Residue replacements in an antibody Fv designed against an Actinomycetes esterase

The target was an Actinomycetes esterase, or possibly one domain of it: MPTPSGQYVVQGEILRKYADADGPSGPLGTPISNELPAPNGGHYSKFQTGVIYWSPRTGAHILSGAIRAAWESSGGPDGPLGYPVSDQRPIPGGSVVDFEHGTITDTGGQPQIVTR

The starting binder was an antibody Fv: VH: QVQLVQSGAEVKKPGASVKVSCKASGYTFDIDFNNWVRQAPGQGLEWMGEINFYYGVTYYDEKFQGRVTMTRDTSISTAYMELSRLRSDDTAVYYCARERPGSKGSTDYWGQGTTVTVSS VL: DIQMTQSPSFLSASVGDRVTITCRASQSINSELAWYQQKPEKAPKRLIYKSSKLASGVPSRFSGSGSGTEFTLTISSLQPEDFATYYCQQEKDNVQTFGQGTKLEIK

The two are predicted to dock like this:
Amino acid sequence: MPTPSGQYVVQGEILRKYADADGPSGPLGTPISNELPAPNGGHYSKFQTGVIYWSPRTGAHILSGAIRAAWESSGGPDGPLGYPVSDQRPIPGGSVVDFEHGTITDTGGQPQIVTR
Amino acid sequence: QVQLVQSGAEVKKPGASVKVSCKASGYTFDIDFNNWVRQAPGQGLEWMGEINFYYGVTYYDEKFQGRVTMTRDTSISTAYMELSRLRSDDTAVYYCARERPGSKGSTDYWGQGTTVTVSS
Amino acid sequence: DIQMTQSPSFLSASVGDRVTITCRASQSINSELAWYQQKPEKAPKRLIYKSSKLASGVPSRFSGSGSGTEFTLTISSLQPEDFATYYCQQEKDNVQTFGQGTKLEIK
Repeated sequence: MPTPSGQYVVQGEILRKYADADGPSGPLGTPISNELPAPNGGHYSKFQTGVIYWSPRTGAHILSGAIRAAWESSGGPDGPLGYPVSDQRPIPGGSVVDFEHGTITDTGGQPQIVTR
Repeated sequence: QVQLVQSGAEVKKPGASVKVSCKASGYTFDIDFNNWVRQAPGQGLEWMGEINFYYGVTYYDEKFQGRVTMTRDTSISTAYMELSRLRSDDTAVYYCARERPGSKGSTDYWGQGTTVTVSS
Repeated sequence: DIQMTQSPSFLSASVGDRVTITCRASQSINSELAWYQQKPEKAPKRLIYKSSKLASGVPSRFSGSGSGTEFTLTISSLQPEDFATYYCQQEKDNVQTFGQGTKLEIK
């Protein structure tokens, strides 16, 4: 297998998170961007099936699917929720991600945002 | 089954450089973090830096900034650590350690250590 | 750099004892802490990662706990092969500092 050197680079805490999720062999697939800056001192890297967002306050966390889409549509790291503080975890009937200022819950493809 | 074999012991004079190699057998192309850790006689473990074997990204402890360079050659599964402008207090055993994280757990592998003696 | 402070620096104990070693971080490292065992003239061996997860092949008498700034390694029933020096290491930052070590000696 060729290395991804010279394509897109993943580094820092984002790289460690990606490796914890089995890297290129894992569910995110391969990177499709270099690390990019994000508002309020954060960074992110894009992958085939998701994204990892990082800030110095929150650490690195994976977002994908409907929850990612809802979060980005509500302003992402600049929005009312801020950065993710958890990975996606299961709940009865769906999944949830915690954010600095709220949550997004997805049941049946209908994400629900709760700001606090 | 992964084994890390380091280059042999070195004796150096102050001001010289040393380059230690660490070759892995049982290789993979997944993400591994290659760490360099040293231990002076009778002292504790001191983390020097890491290189991600897959991407080549490095981070160094500020104590070694400007004197240490970590590289790797993926074609022969080998990591390198070069320490320049050696001083007598650089006398230590230098270990390479490779971490393989993953969803099924994280494993670590350590080389046998390379003794570097710096004497004036 | 995040500073890691272990206590005690030395510990004397008998086979069969329950032993506890503590590691404190200068700032929160969440659960990003590993514990290592090192015997004389040998490379270290990882015992615990992510604060409480047992590394492969490590006996179940070893356990870890803690989050934030305070962490504990426990050996529930000390065996003769457990006399060694133990180190914690934070893995939260890109610079992954070790504690100063705890030497465990036979009483």

The site centred on a target helix bearing Glu13, Leu15, Arg16, Tyr18, Ala19 and Asp20, flanked by loops that included Val9 to Gly12 and Asp22 to Pro24. It thus combined a hydrophobic patch with charges of both signs. Every structure and binding effect described here was predicted by computation, not measured.

Binder residues are labelled VH or VL and numbered sequentially along each chain; unlabelled residues belong to the target. Each step started from the running best.

Step 1. Replacing VH phenylalanine 29 with tyrosine and VH phenylalanine 33 with glycine, both in CDR-H1, gave a far poorer predicted binder than the start. VH Phe29 had made no stable contact, whereas VH Phe33 had rested against Leu15, Arg16 and Ala19. The variant could not be placed reliably. Glycine would leave that helix surface uncovered, a plausible cause, although the replacements were not separated.

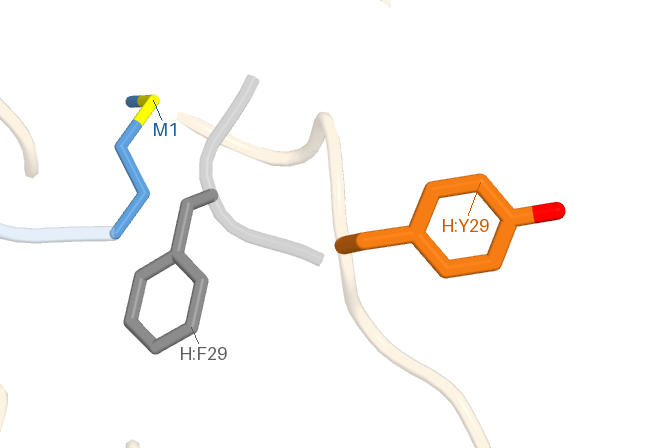
VH phenylalanine 29 to tyrosine is overlaid on the earlier pose near target Met1, with the old side chain gray, the new one orange and the target residue blue. These views use one predicted model apiece and draw its polar contacts as dashes; some don't hold up in repeat predictions, and the text doesn't count them.

Step 2. VH phenylalanine 33 to tyrosine, with VH glycine 102 to leucine in CDR-H3, ranked far worse. No dependable complex emerged. The added hydroxyl may have been awkward to bury against Leu15 and Ala19, or leucine may have lacked room where VH Gly102 had skirted Ala19, Asp20 and Asp22.

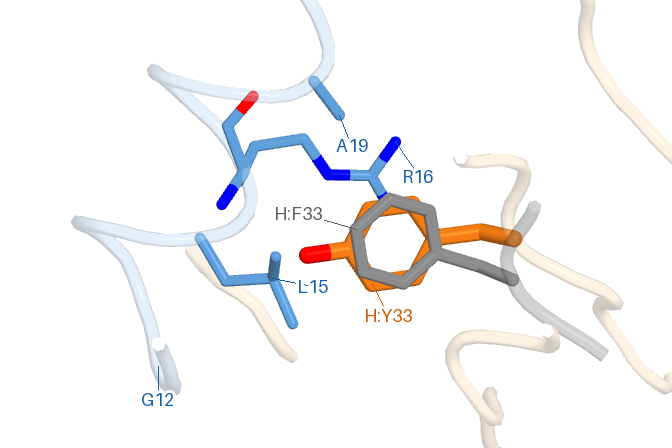
VH phenylalanine 33 to tyrosine is shown with target Gly12, Leu15, Arg16 and Ala19.

Step 3. In CDR-L3, VL lysine 92 to histidine and VL glutamine 96 to tyrosine left the ranking essentially unchanged. VL Tyr96 hydrogen-bonded to Arg16, which the glutamine had only grazed, while VL His92 lost the lysine's marginal contact with Glu13. Elsewhere, VL Glu32 approached the like-charged Glu13, and VH Tyr54 left Thr3. Gains and losses may have cancelled, and the pair was not kept.

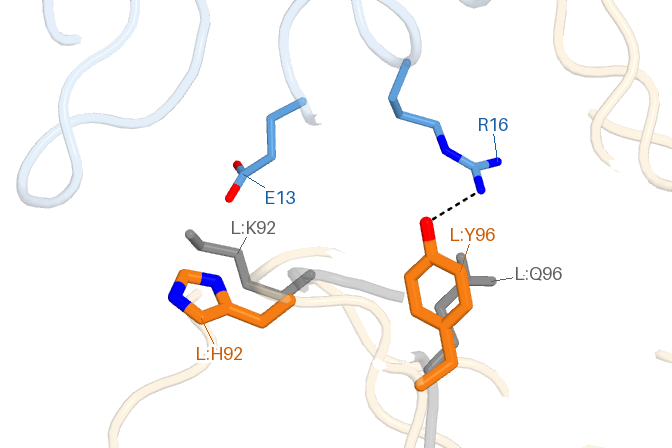
VL glutamine 96 to tyrosine and VL lysine 92 to histidine are shown with target Glu13 and Arg16.

Step 4. The combination of VH isoleucine 31 to phenylalanine and VH proline 101 to leucine was inferior by the score. VH Ile31 had lain against Tyr18, Ala19 and Pro24, and VH Pro101 against Ala19; the new contacts were uncertain. Because proline restricts the backbone, its removal may have loosened CDR-H3, but this step could not assign the loss to either replacement.

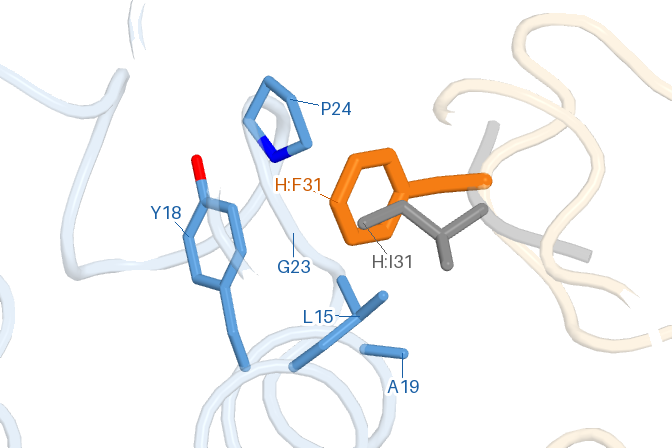
VH isoleucine 31 to phenylalanine is shown with target Leu15, Tyr18, Ala19, Gly23 and Pro24.

Step 5. VH phenylalanine 29 to methionine, VH tyrosine 54 to arginine, VH glutamate 99 to alanine and VH proline 101 to threonine were together expected to reduce affinity. Alanine could not maintain the salt bridge from VH Glu99 to Arg16. The CDR-H2 ring that had met Thr3 and Pro4 was also gone, as was the proline beside Ala19. Without a trustworthy model, any of these remained a possible cause.

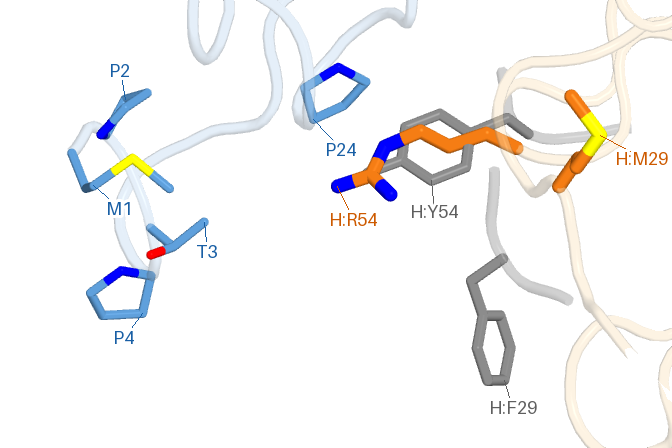
VH tyrosine 54 to arginine and VH phenylalanine 29 to methionine appear with target Met1 to Pro4 and Pro24.

Step 6. VH phenylalanine 29 to tyrosine, VH isoleucine 31 to phenylalanine, VH tyrosine 55 to phenylalanine and VH serine 103 to arginine produced a better predicted binder, which became the running best. VH Phe31 retained the isoleucine's partners and added Leu15 and Gly23. In CDR-H2, VH Phe55 stayed on Val9, Val10 and Leu15 and also reached Tyr18. VH Arg103 preserved the backbone hydrogen bonds with Asp20 and Asp22, exchanged the serine's hydrogen bond to Asp22 for a salt bridge, and lay along Ala21, Asp22 and Pro27. VH Tyr29 only brushed Pro24 and Ser25, and VL Asn94 settled against Gly12.

Broader hydrophobic coverage and the new charge pair probably helped, although no replacement was isolated. The presence of VH Tyr29 and VH Phe31 here suggested that their companion replacements had caused the losses in steps 1 and 4.

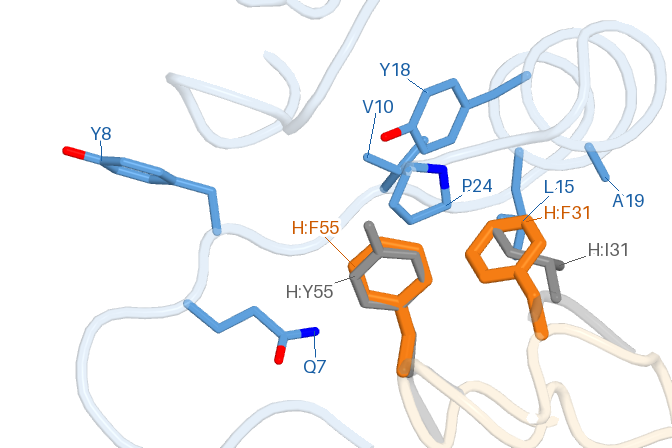
VH tyrosine 55 to phenylalanine and VH isoleucine 31 to phenylalanine are shown with target Val10, Leu15, Tyr18, Ala19 and Pro24.

Step 7. A variant carrying VH valine 57 to serine, VH tyrosine 59 to serine, VH glutamate 99 to glutamine and VH glycine 102 to tyrosine ranked far worse than the new running best. Its placement was unresolved. The small serines probably could not reproduce the packing of VH Val57 on Gln11 or the hydrogen bond from VH Tyr59 to the Gly12 backbone. Glutamine also removed a charge facing Arg16, and tyrosine added bulk close to the helix.

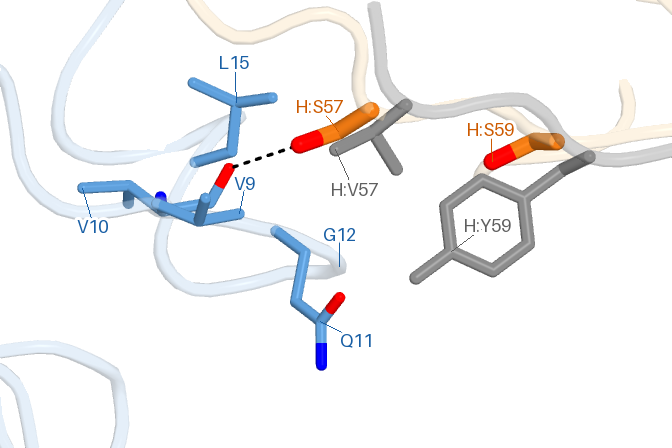
VH valine 57 to serine and VH tyrosine 59 to serine appear with target Val9 to Gly12 and Leu15.

Step 8. VH phenylalanine 33 to glutamine and VH glycine 102 to phenylalanine were expected to reduce affinity sharply. As in step 2, changing these positions together left no credible binding geometry. Either the helix favored a plain aromatic ring at VH 33, or VH 102 had little space for a side chain, or both.

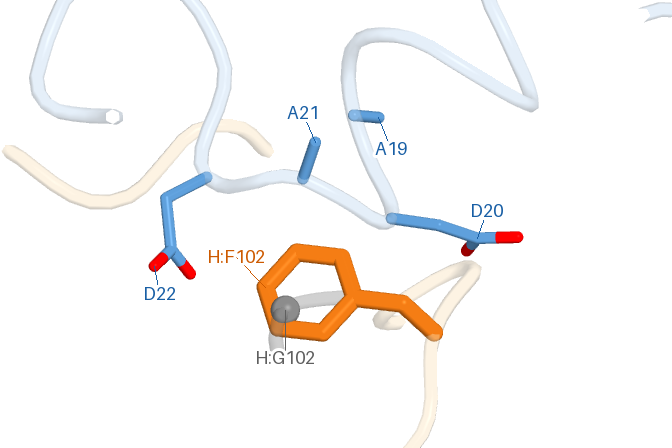
VH glycine 102 to phenylalanine is overlaid on the earlier pose beside target Ala19 to Asp22.

Step 9. With VL lysine 53 to threonine in CDR-L2 and VL aspartate 93 to glycine in CDR-L3, the design was superior by the score, and both were carried forward. Neither new residue made a lasting contact, and VL Asn94 eased away from Gly12. VL Asp93 had sat near Glu13, so removing its carboxylate may have relieved repulsion. Contacts revealed no role for VL 53.

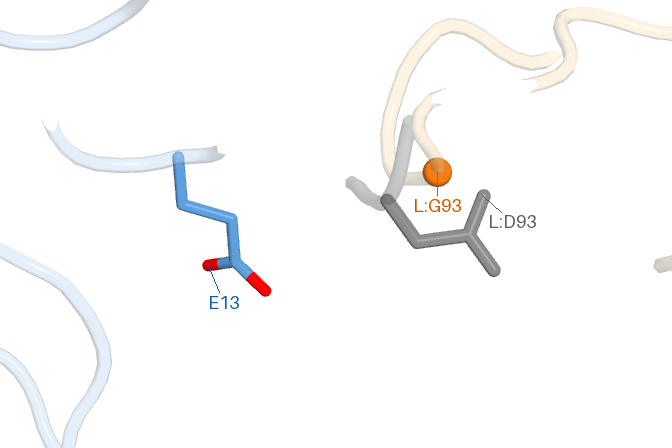
VL aspartate 93 to glycine is shown with target Glu13.

Step 10. A much poorer predicted binder resulted from VH valine 57 to leucine and VH arginine 103 to glutamine. The complex could not be modelled with confidence. Neutral glutamine could not form the salt bridge to Asp22, and the longer leucine may have fitted poorly against Gln11.

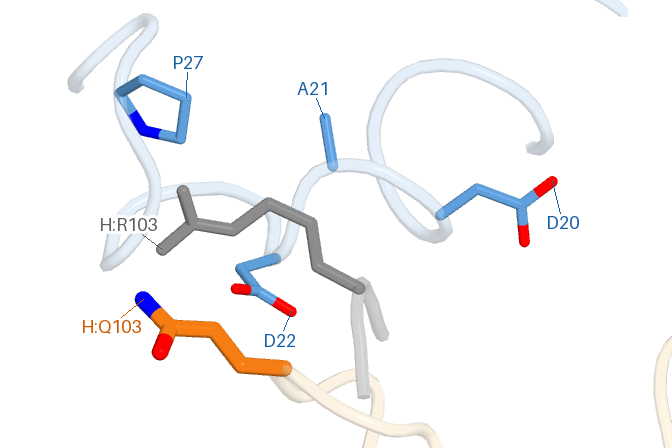
VH arginine 103 to glutamine is shown with target Asp20, Ala21, Asp22 and Pro27.

Step 11. VH tyrosine 54 to arginine, VH valine 57 to serine, VH arginine 103 to tyrosine and VL asparagine 94 to serine were jointly far inferior by the score. VH Tyr54 had by then rested on Pro24 and VH Val57 on Gln11, while VL Asn94 lay at the edge of Gly12 and Glu13. No reliable structure was obtained, but weaker packing and another loss of the Asp22 charge pair were likely contributors.

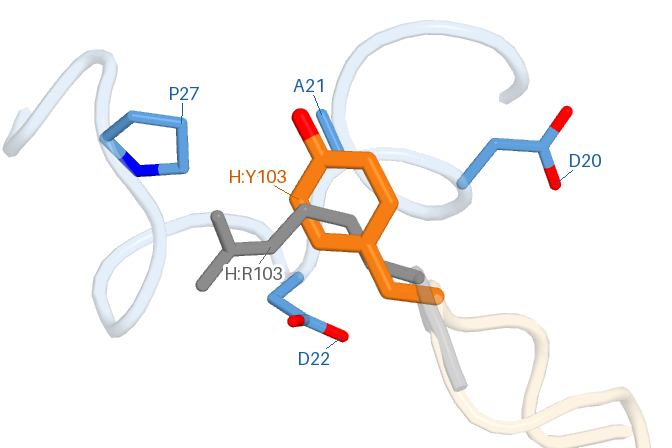
VH arginine 103 to tyrosine appears with target Asp20, Ala21, Asp22 and Pro27.

Step 12. VH phenylalanine 55 to valine, paired with VL asparagine 94 to histidine, ranked far worse. In the running best, VH Phe55 spanned Val9, Val10, Leu15, Tyr18 and Pro31. Valine was probably too short to cover this hydrophobic surface, although the variant's orientation was uncertain and an effect of the histidine could not be excluded.

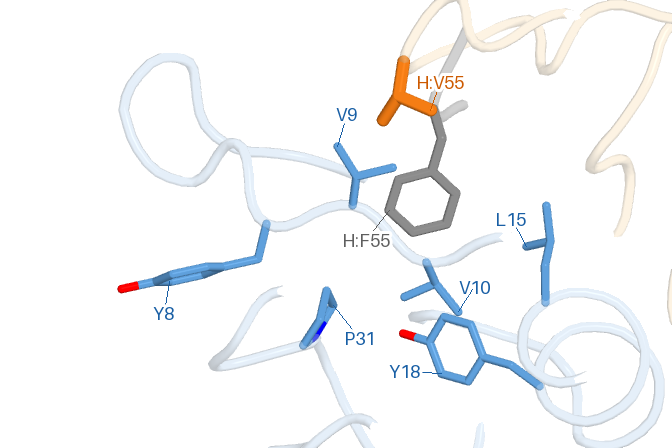
VH phenylalanine 55 to valine is overlaid on the earlier pose among target Val9, Val10, Leu15, Tyr18 and Pro31.

Step 13. VH aspartate 30 to threonine, VH glutamate 99 to leucine, VH proline 101 to leucine and VL threonine 53 to isoleucine were expected to reduce affinity greatly. No convincing complex was found. VH Asp30 and VL Thr53 had not engaged the target steadily, so the likelier causes lay in CDR-H3, where leucines displaced a charge partner of Arg16 and the proline against Ala19.

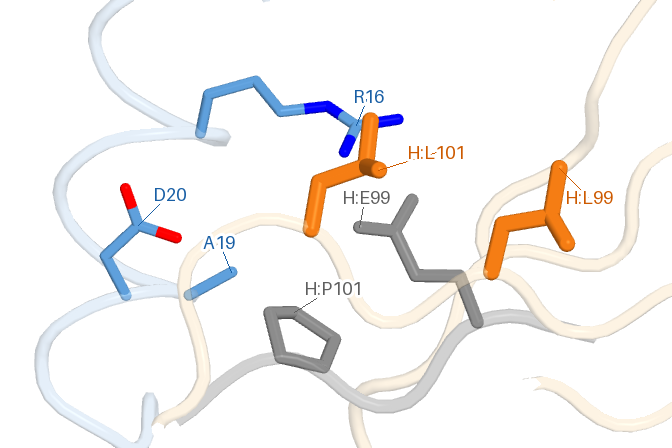
VH proline 101 to leucine and VH glutamate 99 to leucine are overlaid on the earlier pose with target Arg16, Ala19 and Asp20.

Step 14. VH tyrosine 29 to isoleucine and VH arginine 103 to valine made a far poorer predicted binder. VH Val103 merely grazed Asp22, losing the arginine's salt bridge, backbone hydrogen bonds and packing, and VH Ile29 had no stable contact. The salt bridges from VL Lys50 to Asp20 and VL Lys92 to Glu13 also disappeared, although VH Val57 gained Leu15. Together with steps 10 and 11, this suggested that VH Arg103 helped anchor the Fv.

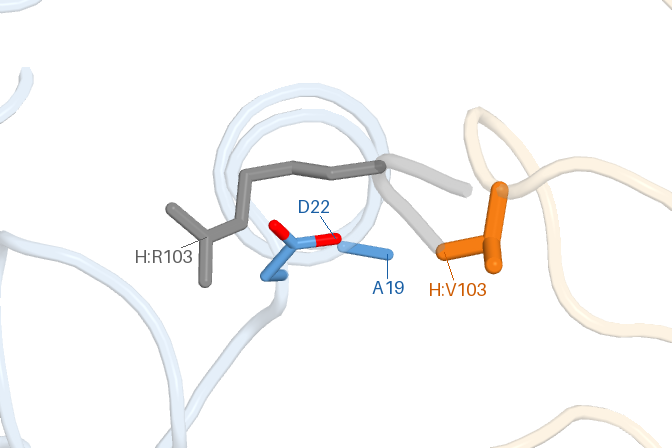
VH arginine 103 to valine is shown near target Ala19 and Asp22, with the earlier binder overlaid on the new pose.

Step 15. VH aspartate 32 to valine and VL glutamine 96 to histidine were expected to enhance affinity and were retained. Neither residue at VH 32, in CDR-H1, contacted the target steadily, and VL His96 touched Arg16 as lightly as the glutamine had. The contacts did not explain the gain.

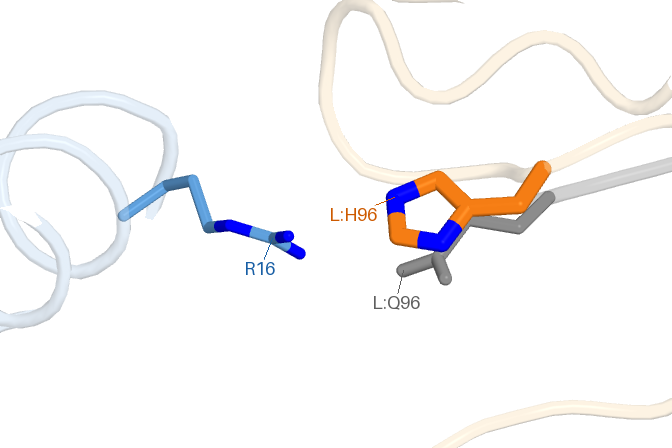
VL glutamine 96 to histidine is shown with target Arg16.

The best design overall combined the replacements of steps 6, 9 and 15 and ranked far better than the start, with a confidently predicted interface: VH: QVQLVQSGAEVKKPGASVKVSCKASGYTYDFVFNNWVRQAPGQGLEWMGEINFYFGVTYYDEKFQGRVTMTRDTSISTAYMELSRLRSDDTAVYYCARERPGRKGSTDYWGQGTTVTVSS VL: DIQMTQSPSFLSASVGDRVTITCRASQSINSELAWYQQKPEKAPKRLIYKSSTLASGVPSRFSGSGSGTEFTLTISSLQPEDFATYYCQQEKGNVHTFGQGTKLEIK

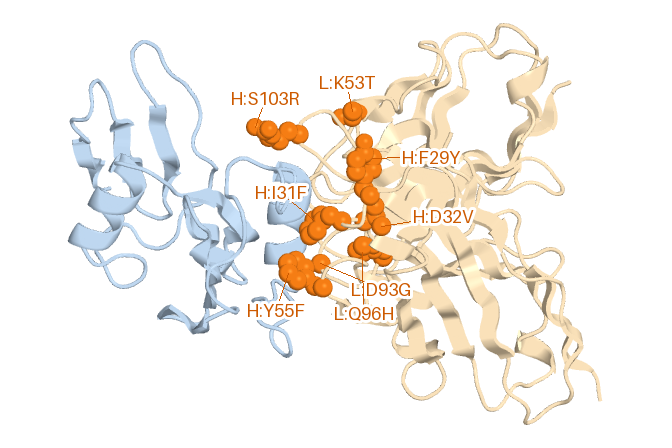
The final complex is shown with the target pale blue, the binder pale orange and the side chains that differ from the start as orange spheres.

The predictions favored a hydrophobic centre on this target, with phenylalanines at VH 31, 33 and 55 covering Leu15, Tyr18, Ala19 and the adjoining loops. VH Asn52, VH Tyr54, VH Val57 and VH Pro101 supplied further packing, and VH Tyr59 hydrogen-bonded to the Gly12 backbone. Around that centre they favored complementary charges: VH Glu99 for Arg16, the long VH Arg103 for Asp22, VL Lys50 for Asp20 and VL Lys92 for Glu13.

Designs ranked worse when they altered the ring at VH 33, shortened VH 55, neutralized VH 99 or VH 103, replaced VH Tyr54, VH Val57 or VH Pro101, or put bulk at VH Gly102. An acidic side chain near Glu13 also appeared best avoided. Because replacements always came in groups, each of these preferences remained an inference about predicted binding.